# Side-chain swaps in a minibinder against Streptomyces RacP

The target was the RacP protein from Streptomyces.

Target sequence: MPRASRRRGNAARRHADTVRFVLFEAPPAGLEFHRLARASALSPHQVRSGLAALKDEATSKGWPPLICNRADGYQLGTEPAALEAYARQVVSEKLTQFRRFITGTVSPHAAAHPNDKRIRHIVAQLNSIESTLDLIASARPNPPGGGRTASPSGPRAHVWRLLSSCAGAAIPPTPPTPNGR

Starting binder sequence: LPEPYRPAAAKISSPVQRRMLQETYEQAEKNPDDVDAFLPFLIAAFFVADDEDAYRVFRAYFQ

Modelled complex:
């Protein structure tokens, strides 16, 4: 049982509840990870487990979104501007790393194998994805062509789901307690 | 998950992210000559794990 799907058992949900209540009472700016661990009286492992469970459960339970940024730490996402700023930050960080992967790994391999149509196809697709990420990262407030509201299909749809999962790692879905909270 | 990916998958706590890695891997394995089946797995490796794991996946496909 230890390596199966035990990451979201009852203990993880209790850690998620503890973390959520601590963040609810925290200052609006949020708490850095180590402050969150102290305030919740949880180990770093327990806090990470609770945060992961909080991200996953909030989608299904209607809880306030969890957001994180490096300057402010973790907070409950009740402000649309904070959610948008966090989403932009997540995309921007991933875009920087994605560009390094293309230039440092994929493009050199393509240059070394100019007759390989498979690598040419991958390069074209990765560049298209990079352009989409660049639009998202730069277009949020008032972009000149930013109106990409249509759900993309194929590889772009996969990228959207991955970005949502990365942003959802810090932006939980629907808040859990609309009443009494 | 394949050996180049096993350590990264062990670190991933999100069940959604783990499932995305597993599902894209299964599609890539089913169609090993199909670049369009491989690409979602490569992208998932990069976004869910890190660039080092993405590099290992990329090398394994083109070895």
């Amino acid at each position: 049982m230890p390596r199966a799907s035990r990451r979201r058992g009852n203990a993880a949900r209790r850690h998620a509840d503890t973390v959520r209540f601590v963040l609810f009472e925290a200052p609006p700016a949020g708490l850095e990870f180590h402050r969150l661990a102290r305030a919740s009286a949880l180990s770093p492992h327990q806090v990470r487990s609770g945060l992961a469970a909080l991200k996953d459960e909030a989608t299904s339970k209607g809880w306030p979104p969890l957001i994180c940024n490096r300057a402010d730490g973790y907070q409950l996402g009740t402000e649309p501007a904070a959610l948008e700023a966090y989403a932009r930050q997540v995309v921007s960080e991933k875009l920087t790393q994605f560009r390094r992967f293309i230039t440092g790994t994929v493009s050199p391999h393509a240059a070394a194998h100019p007759n390989d149509k498979r690598i040419r196809h991958i390069v074209a697709q990765l560049n298209s994805i990079e352009s989409t990420l660049d639009l998202i990262a730069s277009a949020r407030p008032n972009p000149p062509g930013g109106g990409r509201t249509a759900s993309p299909s194929g590889p772009r749809a996969h990228v959207w789901r991955l970005l949502s999962s990365c942003a959802g790692a810090a932006i939980p879905p629907t808040p859990p307690t609309p009443n009494g909270r | 998950l394949p050996e180049p990916y096993r350590p990264a998958a062990a670190k991933i706590s999100s069940p959604v992210q783990r499932r995305m890695l597993q599902e894209t891997y299964e599609q890539a394995e089913k169609n090993p000559d199909d670049v369009d089946a491989f690409l979602p797995f490569l992208i998932a490796a990069f976004f869910v794990a890190d660039d080092e794991d993405a590099y290992r996946v990329f090398r394994a496909y083109f070895q």

All structures and outcomes described here were predicted by computation, and none was tested experimentally.

## Step 1: L39I + F47G

Both swaps lay in binder helix 2. Leu39 rested on target Ile122 and Gln125, while Phe47 packed against target Lys94, Leu133, Leu162 and Leu163 and made a backbone hydrogen bond to Lys94.

Predicted binding was severely impaired, and the starting design remained the parent. The variant had no reliable placement on the target. Glycine probably emptied a hydrophobic site and loosened the helix, although the β-branched isoleucine may have contributed.

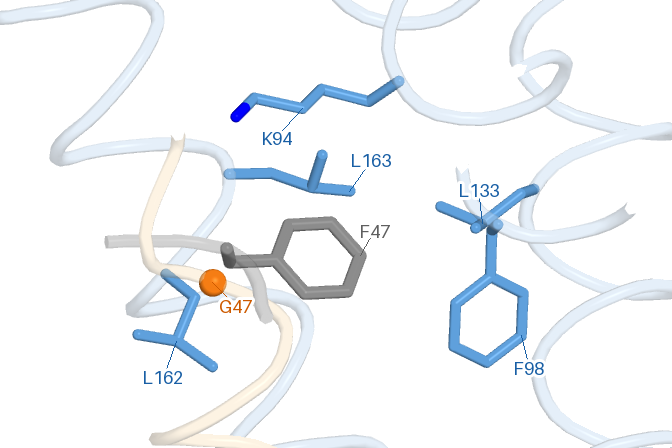
F47G overlaid on the parent's pose near target Lys94, Leu133, Leu162 and Leu163, with the old side chain gray, the new one orange and target residues blue. In every panel, a dashed line is a polar contact in that particular model; the discussion ignores those that don't recur across predictions.

## Step 2: F46Y

This swap added a hydroxyl to binder Phe46, whose ring projected from helix 2 onto target Gln97, Phe98 and Phe101.

Computed affinity fell steeply, so the parent was kept. No convincing complex emerged. The largely aromatic site may have offered the hydroxyl neither room nor a partner to repay the cost of shedding water.

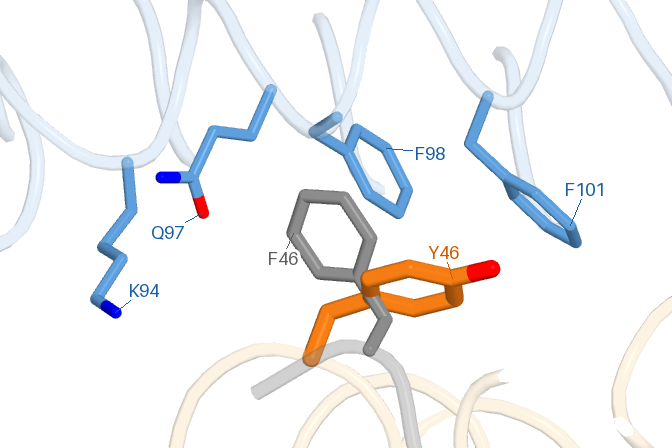
F46Y with target Lys94, Gln97, Phe98 and Phe101.

## Step 3: S14N + D51R

Ser14, in a binder loop, had no persistent contact with the target. Asp51, in helix 3, only grazed target Phe101.

There was reason to expect stronger binding from S14N + D51R, and the variant became the parent. Asn14 lightly touched target Thr59 and Ser165, and Arg51 brushed target Gln97 and Arg100. Binder Gln17 gained packing on target Ser165, while binder Phe38 lost its packing on target Ile122. Longer polar side chains may have reached the edges of the site more easily, but neither swap could be credited alone.

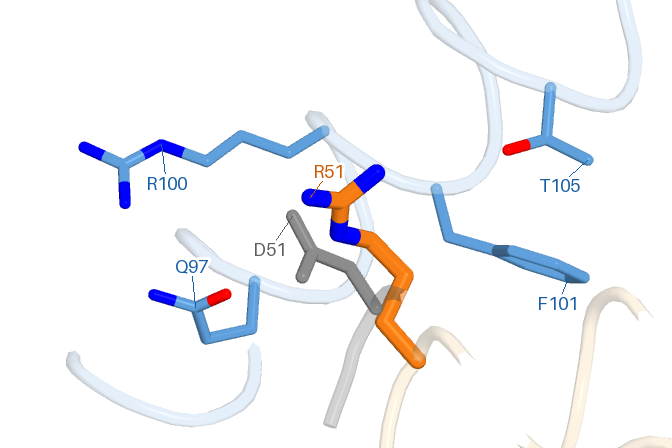
D51R with target Gln97, Arg100, Phe101 and Thr105.

## Step 4: M20Q

Met20, in binder helix 1, lay against target Arg161 and Leu162. The swap introduced an amide on a side chain of similar length.

The predicted effect was favorable for binding, and M20Q was carried forward. Gln20 still packed on target Leu162 and now hydrogen-bonded to Ser165 and the backbone of Arg161. Binder Asn14 also settled against target Ser60. Glutamine apparently suited this mixed surface by satisfying polar groups while preserving some nonpolar contact.

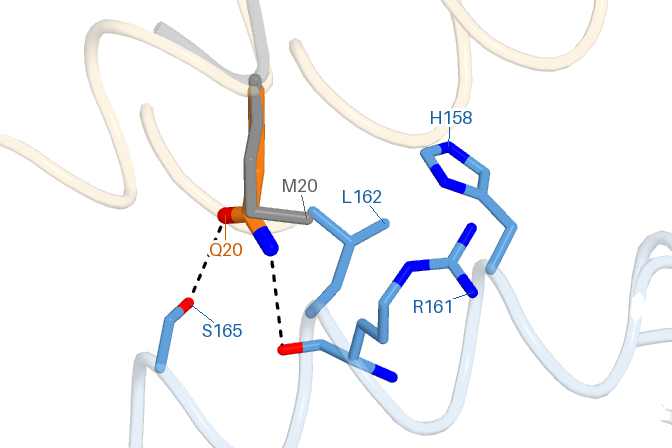
M20Q with target His158, Arg161, Leu162 and Ser165.

## Step 5: F38W

Binder Phe38, in helix 2, was again in contact with target Ile122 in this parent. It was enlarged to tryptophan.

The variant was predicted to underperform the parent by a wide margin and was dropped. Its position on the target was uncertain. The indole may have been too bulky for the space beside Ile122, or may have disturbed the binder's own packing.

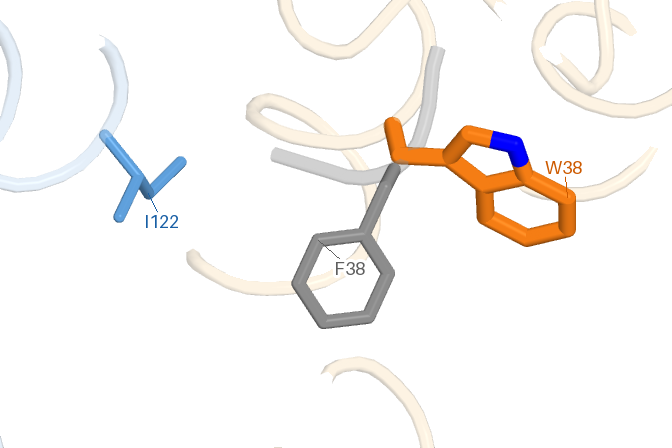
F38W with target Ile122.

## Step 6: F62H

Histidine replaced Phe62, which sat near the end of binder helix 3 against target Arg118, Ile119 and Ile122.

Modelled affinity was greatly diminished, and the parent stood. No dependable binding geometry was found. A smaller, more polar ring would probably cover the isoleucines less well than phenylalanine did.

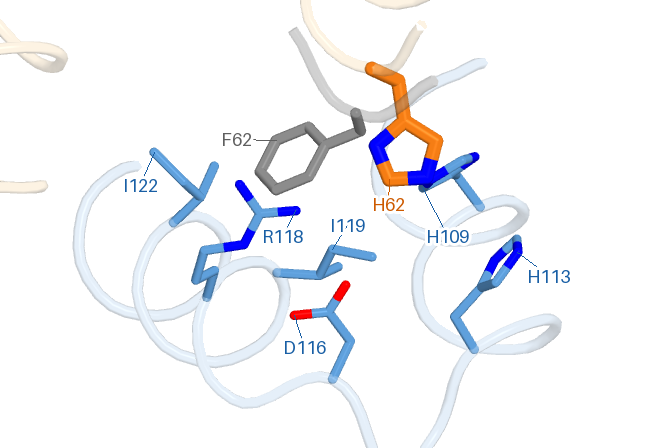
F62H overlaid on the parent's pose, with target His109, Arg118, Ile119 and Ile122.

## Step 7: Y55Q

Tyr55, in binder helix 3, leaned on target Thr105. The swap exchanged its ring for a flexible amide side chain.

Predicted binding was essentially unchanged, and the parent kept tyrosine. Gln55 packed against target Phe101 and Thr105 and hydrogen-bonded to the latter, while binder Phe58 gained contact with target Phe101 and Ile119. These additions may merely have offset the loss of the ring, since a new hydrogen bond often just replaces one made with water.

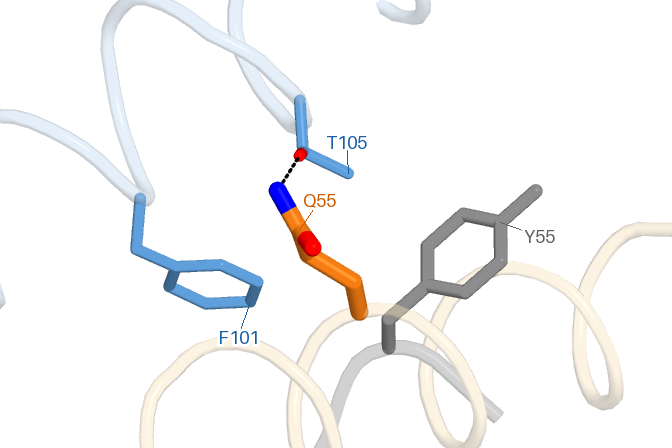
Y55Q with target Phe101 and Thr105.

## Step 8: Q20F + F47Y

Binder Gln20 touched target Leu162 and hydrogen-bonded to Ser165 and the Arg161 backbone. Binder Phe47 nestled among target Lys94, Leu133, Val159, Leu162 and Leu163.

Predicted affinity fell sharply relative to the parent, and neither swap was kept. The complex could not be modelled with confidence. Phe20 could not make the amide's hydrogen bonds, and Tyr47 would bring a hydroxyl into a mostly nonpolar site, so either could have been responsible.

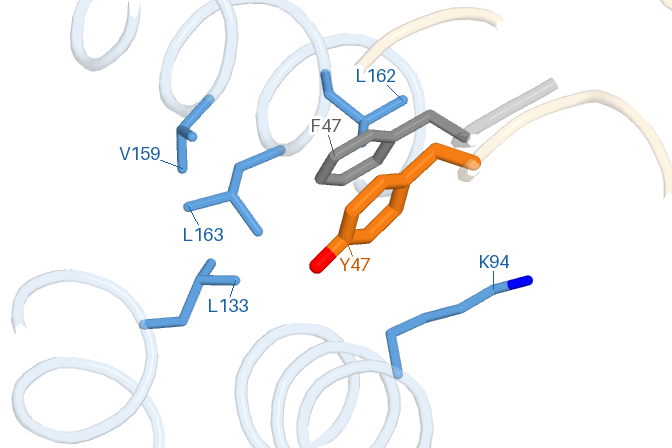
F47Y with target Lys94, Leu133, Val159, Leu162 and Leu163.

## Step 9: Y61F

This swap removed the hydroxyl from Tyr61 in binder helix 3, which made only glancing contact with target Arg118.

The calculations gave reason to expect much weaker binding, so tyrosine stayed. Phe61 still skimmed Arg118, but binder Arg51 lost its packing on target Arg100 and Phe101. The contacts at position 61 did not explain so large a loss.

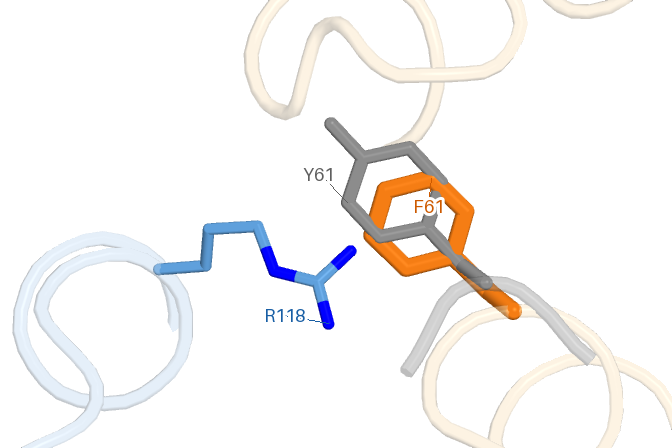
Y61F with target Arg118.

## Step 10: P15L + F62Y

Pro15, in binder helix 1, scarcely reached target Ser60. Binder Phe62 covered target Arg118, Ile119 and Ile122.

The computed effect was strongly unfavorable for binding, and the pair was discarded. No well-defined pose resulted. Losing proline may have altered the start of helix 1, or the tyrosine hydroxyl may have fitted poorly beside the isoleucines.

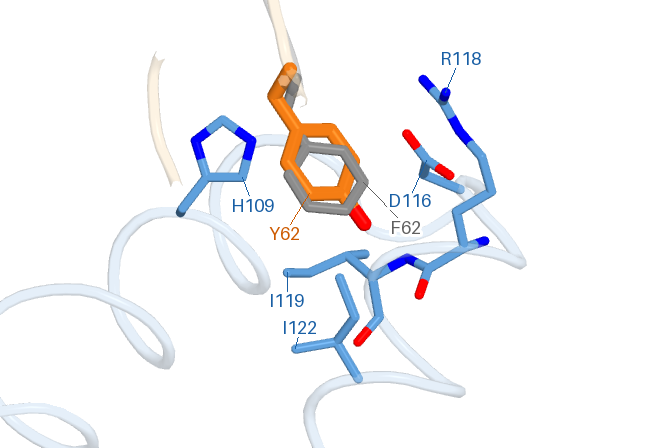
F62Y with target His109, Asp116, Arg118, Ile119 and Ile122.

## Step 11: I43L + F62Y

Ile43, in binder helix 2, packed against target Ile129, His158 and Leu162. Its swap accompanied another replacement of binder Phe62, the ring on target Arg118, Ile119 and Ile122.

In the prediction, this binder fell far short of the parent, which was retained. It could not be placed reliably. Sharing F62Y with the preceding variant cast suspicion on the tyrosine, although neither step isolated it.

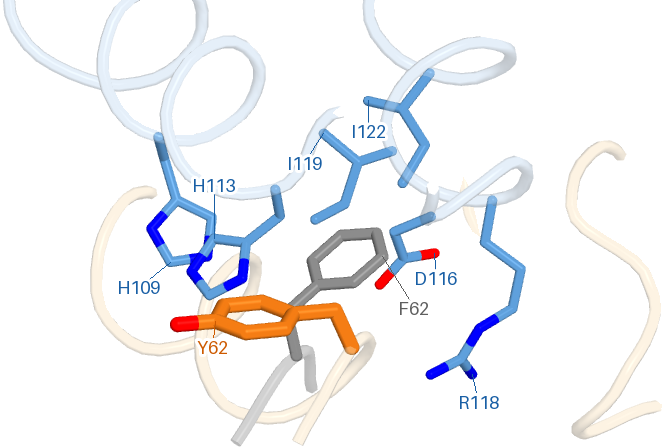
F62Y with target His109, His113, Arg118, Ile119 and Ile122.

## Step 12: A44Q

Glutamine replaced Ala44, a small residue of binder helix 2 that lay against target Leu162.

Expected affinity was much diminished versus the parent, and alanine stayed. No trustworthy pose was obtained. The helix probably approached the target too closely here to admit a long polar side chain.

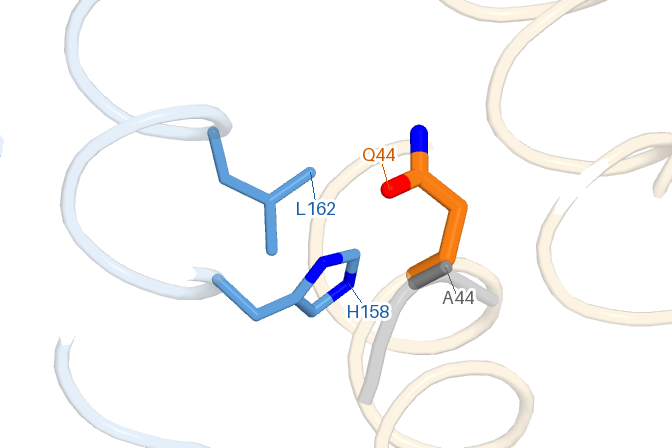
A44Q with target His158 and Leu162.

## Step 13: S13G + F62R

Binder loop residue Ser13 was in marginal contact with target Asp56, while binder Phe62 rested on target Arg118, Ile119 and Ile122.

Modelled binding was badly impaired, leaving the parent in place. The bound arrangement was unresolved. Arginine would put a positive charge near target Arg118 and remove the ring from the isoleucines, though a more flexible loop could also have been costly.

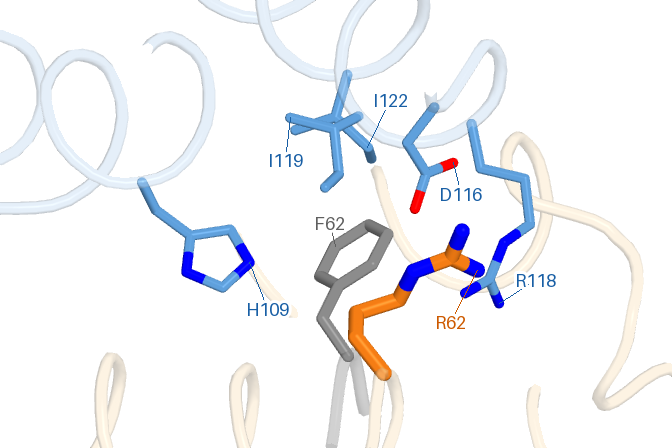
F62R overlaid on the parent's pose, with target Asp116, Arg118, Ile119 and Ile122.

## Step 14: P15L + L42W

Binder Pro15 lay just within reach of target Ser60, and Leu42, in binder helix 2, packed against target Phe101.

Computed affinity dropped far below the parent's, and both swaps were set aside. No credible complex was produced. Tryptophan may have crowded the center of the interface, but P15L had also appeared in step 10 and could not be excluded as the cause.

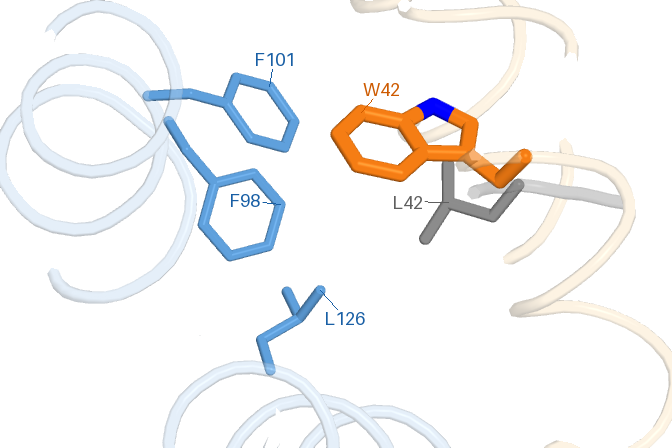
L42W with target Phe98, Phe101 and Leu126.

## Step 15: V16Q + A54L

Val16, in binder helix 1, brushed target Ser60 and Ser165. Ala54, in helix 3, sat against target Phe101.

Much weaker binding was expected of V16Q + A54L, so the parent was unchanged. The variant had no clear docking position. Leucine may have been too large beside Phe101, although the polar swap at position 16 could have shared the blame.

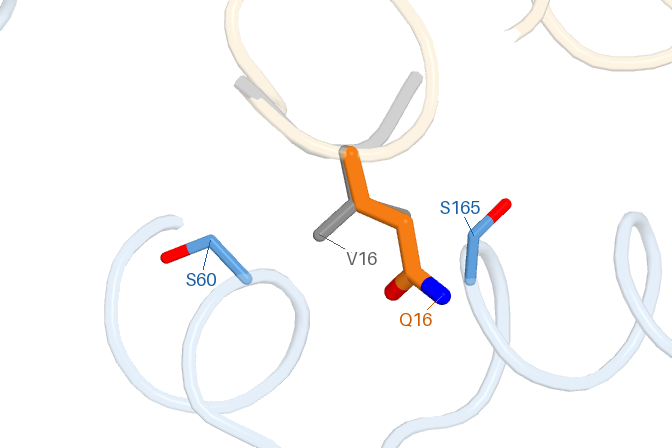
V16Q overlaid on the parent's pose, with target Ser60 and Ser165.

## Step 16: I43L

Binder Ile43, in contact with target Ile129, His158 and Leu162, was changed to its isomer leucine, this time alone.

The predicted effect was favorable for binding, and the swap was adopted. Leu43 kept target Ile129 and His158 and traded Leu162 for Phe98, while binder Leu42 gained target Leu126. Moving the branch outward probably improved the fit, and leucine generally suits a helix better. The result also pointed to F62Y as the likely liability in step 11.

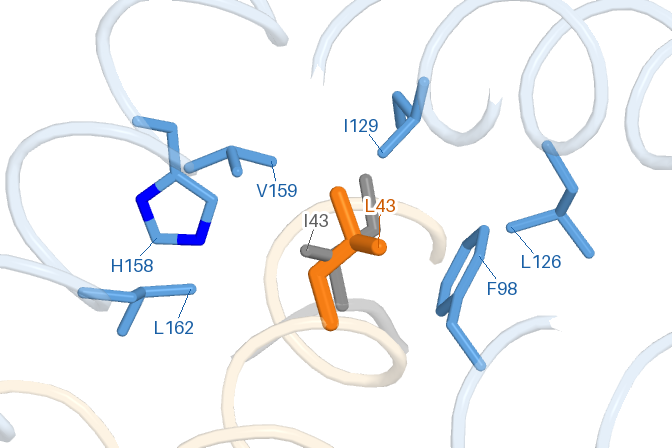
I43L with target Phe98, Leu126, Ile129, His158 and Leu162.

## S14N + M20Q + I43L + D51R

The best design combined the swaps from steps 3, 4 and 16. It was predicted to bind far better than the start, with a confidently modelled interface.

Final binder sequence: LPEPYRPAAAKISNPVQRRQLQETYEQAEKNPDDVDAFLPFLLAAFFVADREDAYRVFRAYFQ

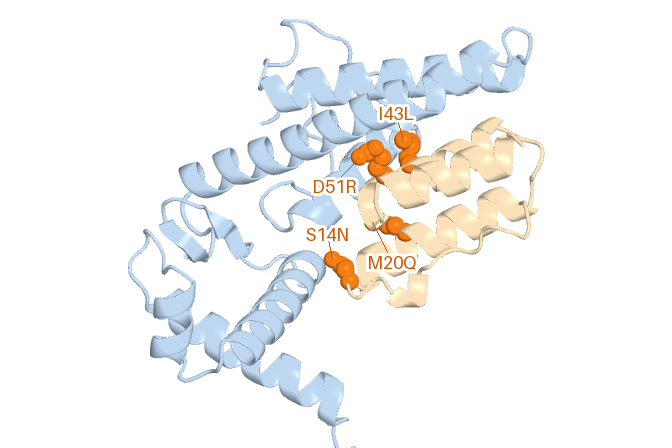
The whole final complex, with the target pale blue, the binder pale orange and the side chains changed by S14N + M20Q + I43L + D51R as orange spheres.

## What the predictions favored

The predictions favored a closely fitted hydrophobic face on binder helix 2. Leu39, Leu42, Leu43, Phe46 and Phe47 covered a target surface that included Phe98, Phe101, Ile122, Ile129 and Leu162. Binder Phe58 and Phe62 extended this face toward target Val106, His109 and Ile119.

At the edges, the models favored polar side chains. Binder Gln20, hydrogen-bonded to target Ser165 and the Arg161 backbone, was the clearest case. Binder Asn14 and Arg51, tested only together, ended with hydrogen bonds to target Thr59 and Gln97 respectively, although Arg51 lay near the like charge of target Arg100. Binder position 55 accepted tyrosine or glutamine, whereas position 61 preferred tyrosine to phenylalanine for unclear reasons.

Single swaps argued against tryptophan at binder position 38, glutamine at 44, tyrosine at 46 and histidine at 62. Paired swaps suggested, less firmly, avoiding other replacements of Phe62, the loss of Phe47 or Pro15, and extra bulk at 42 or 54. Within the hydrophobic face, the predictions favored refining side-chain shape over adding size or polarity.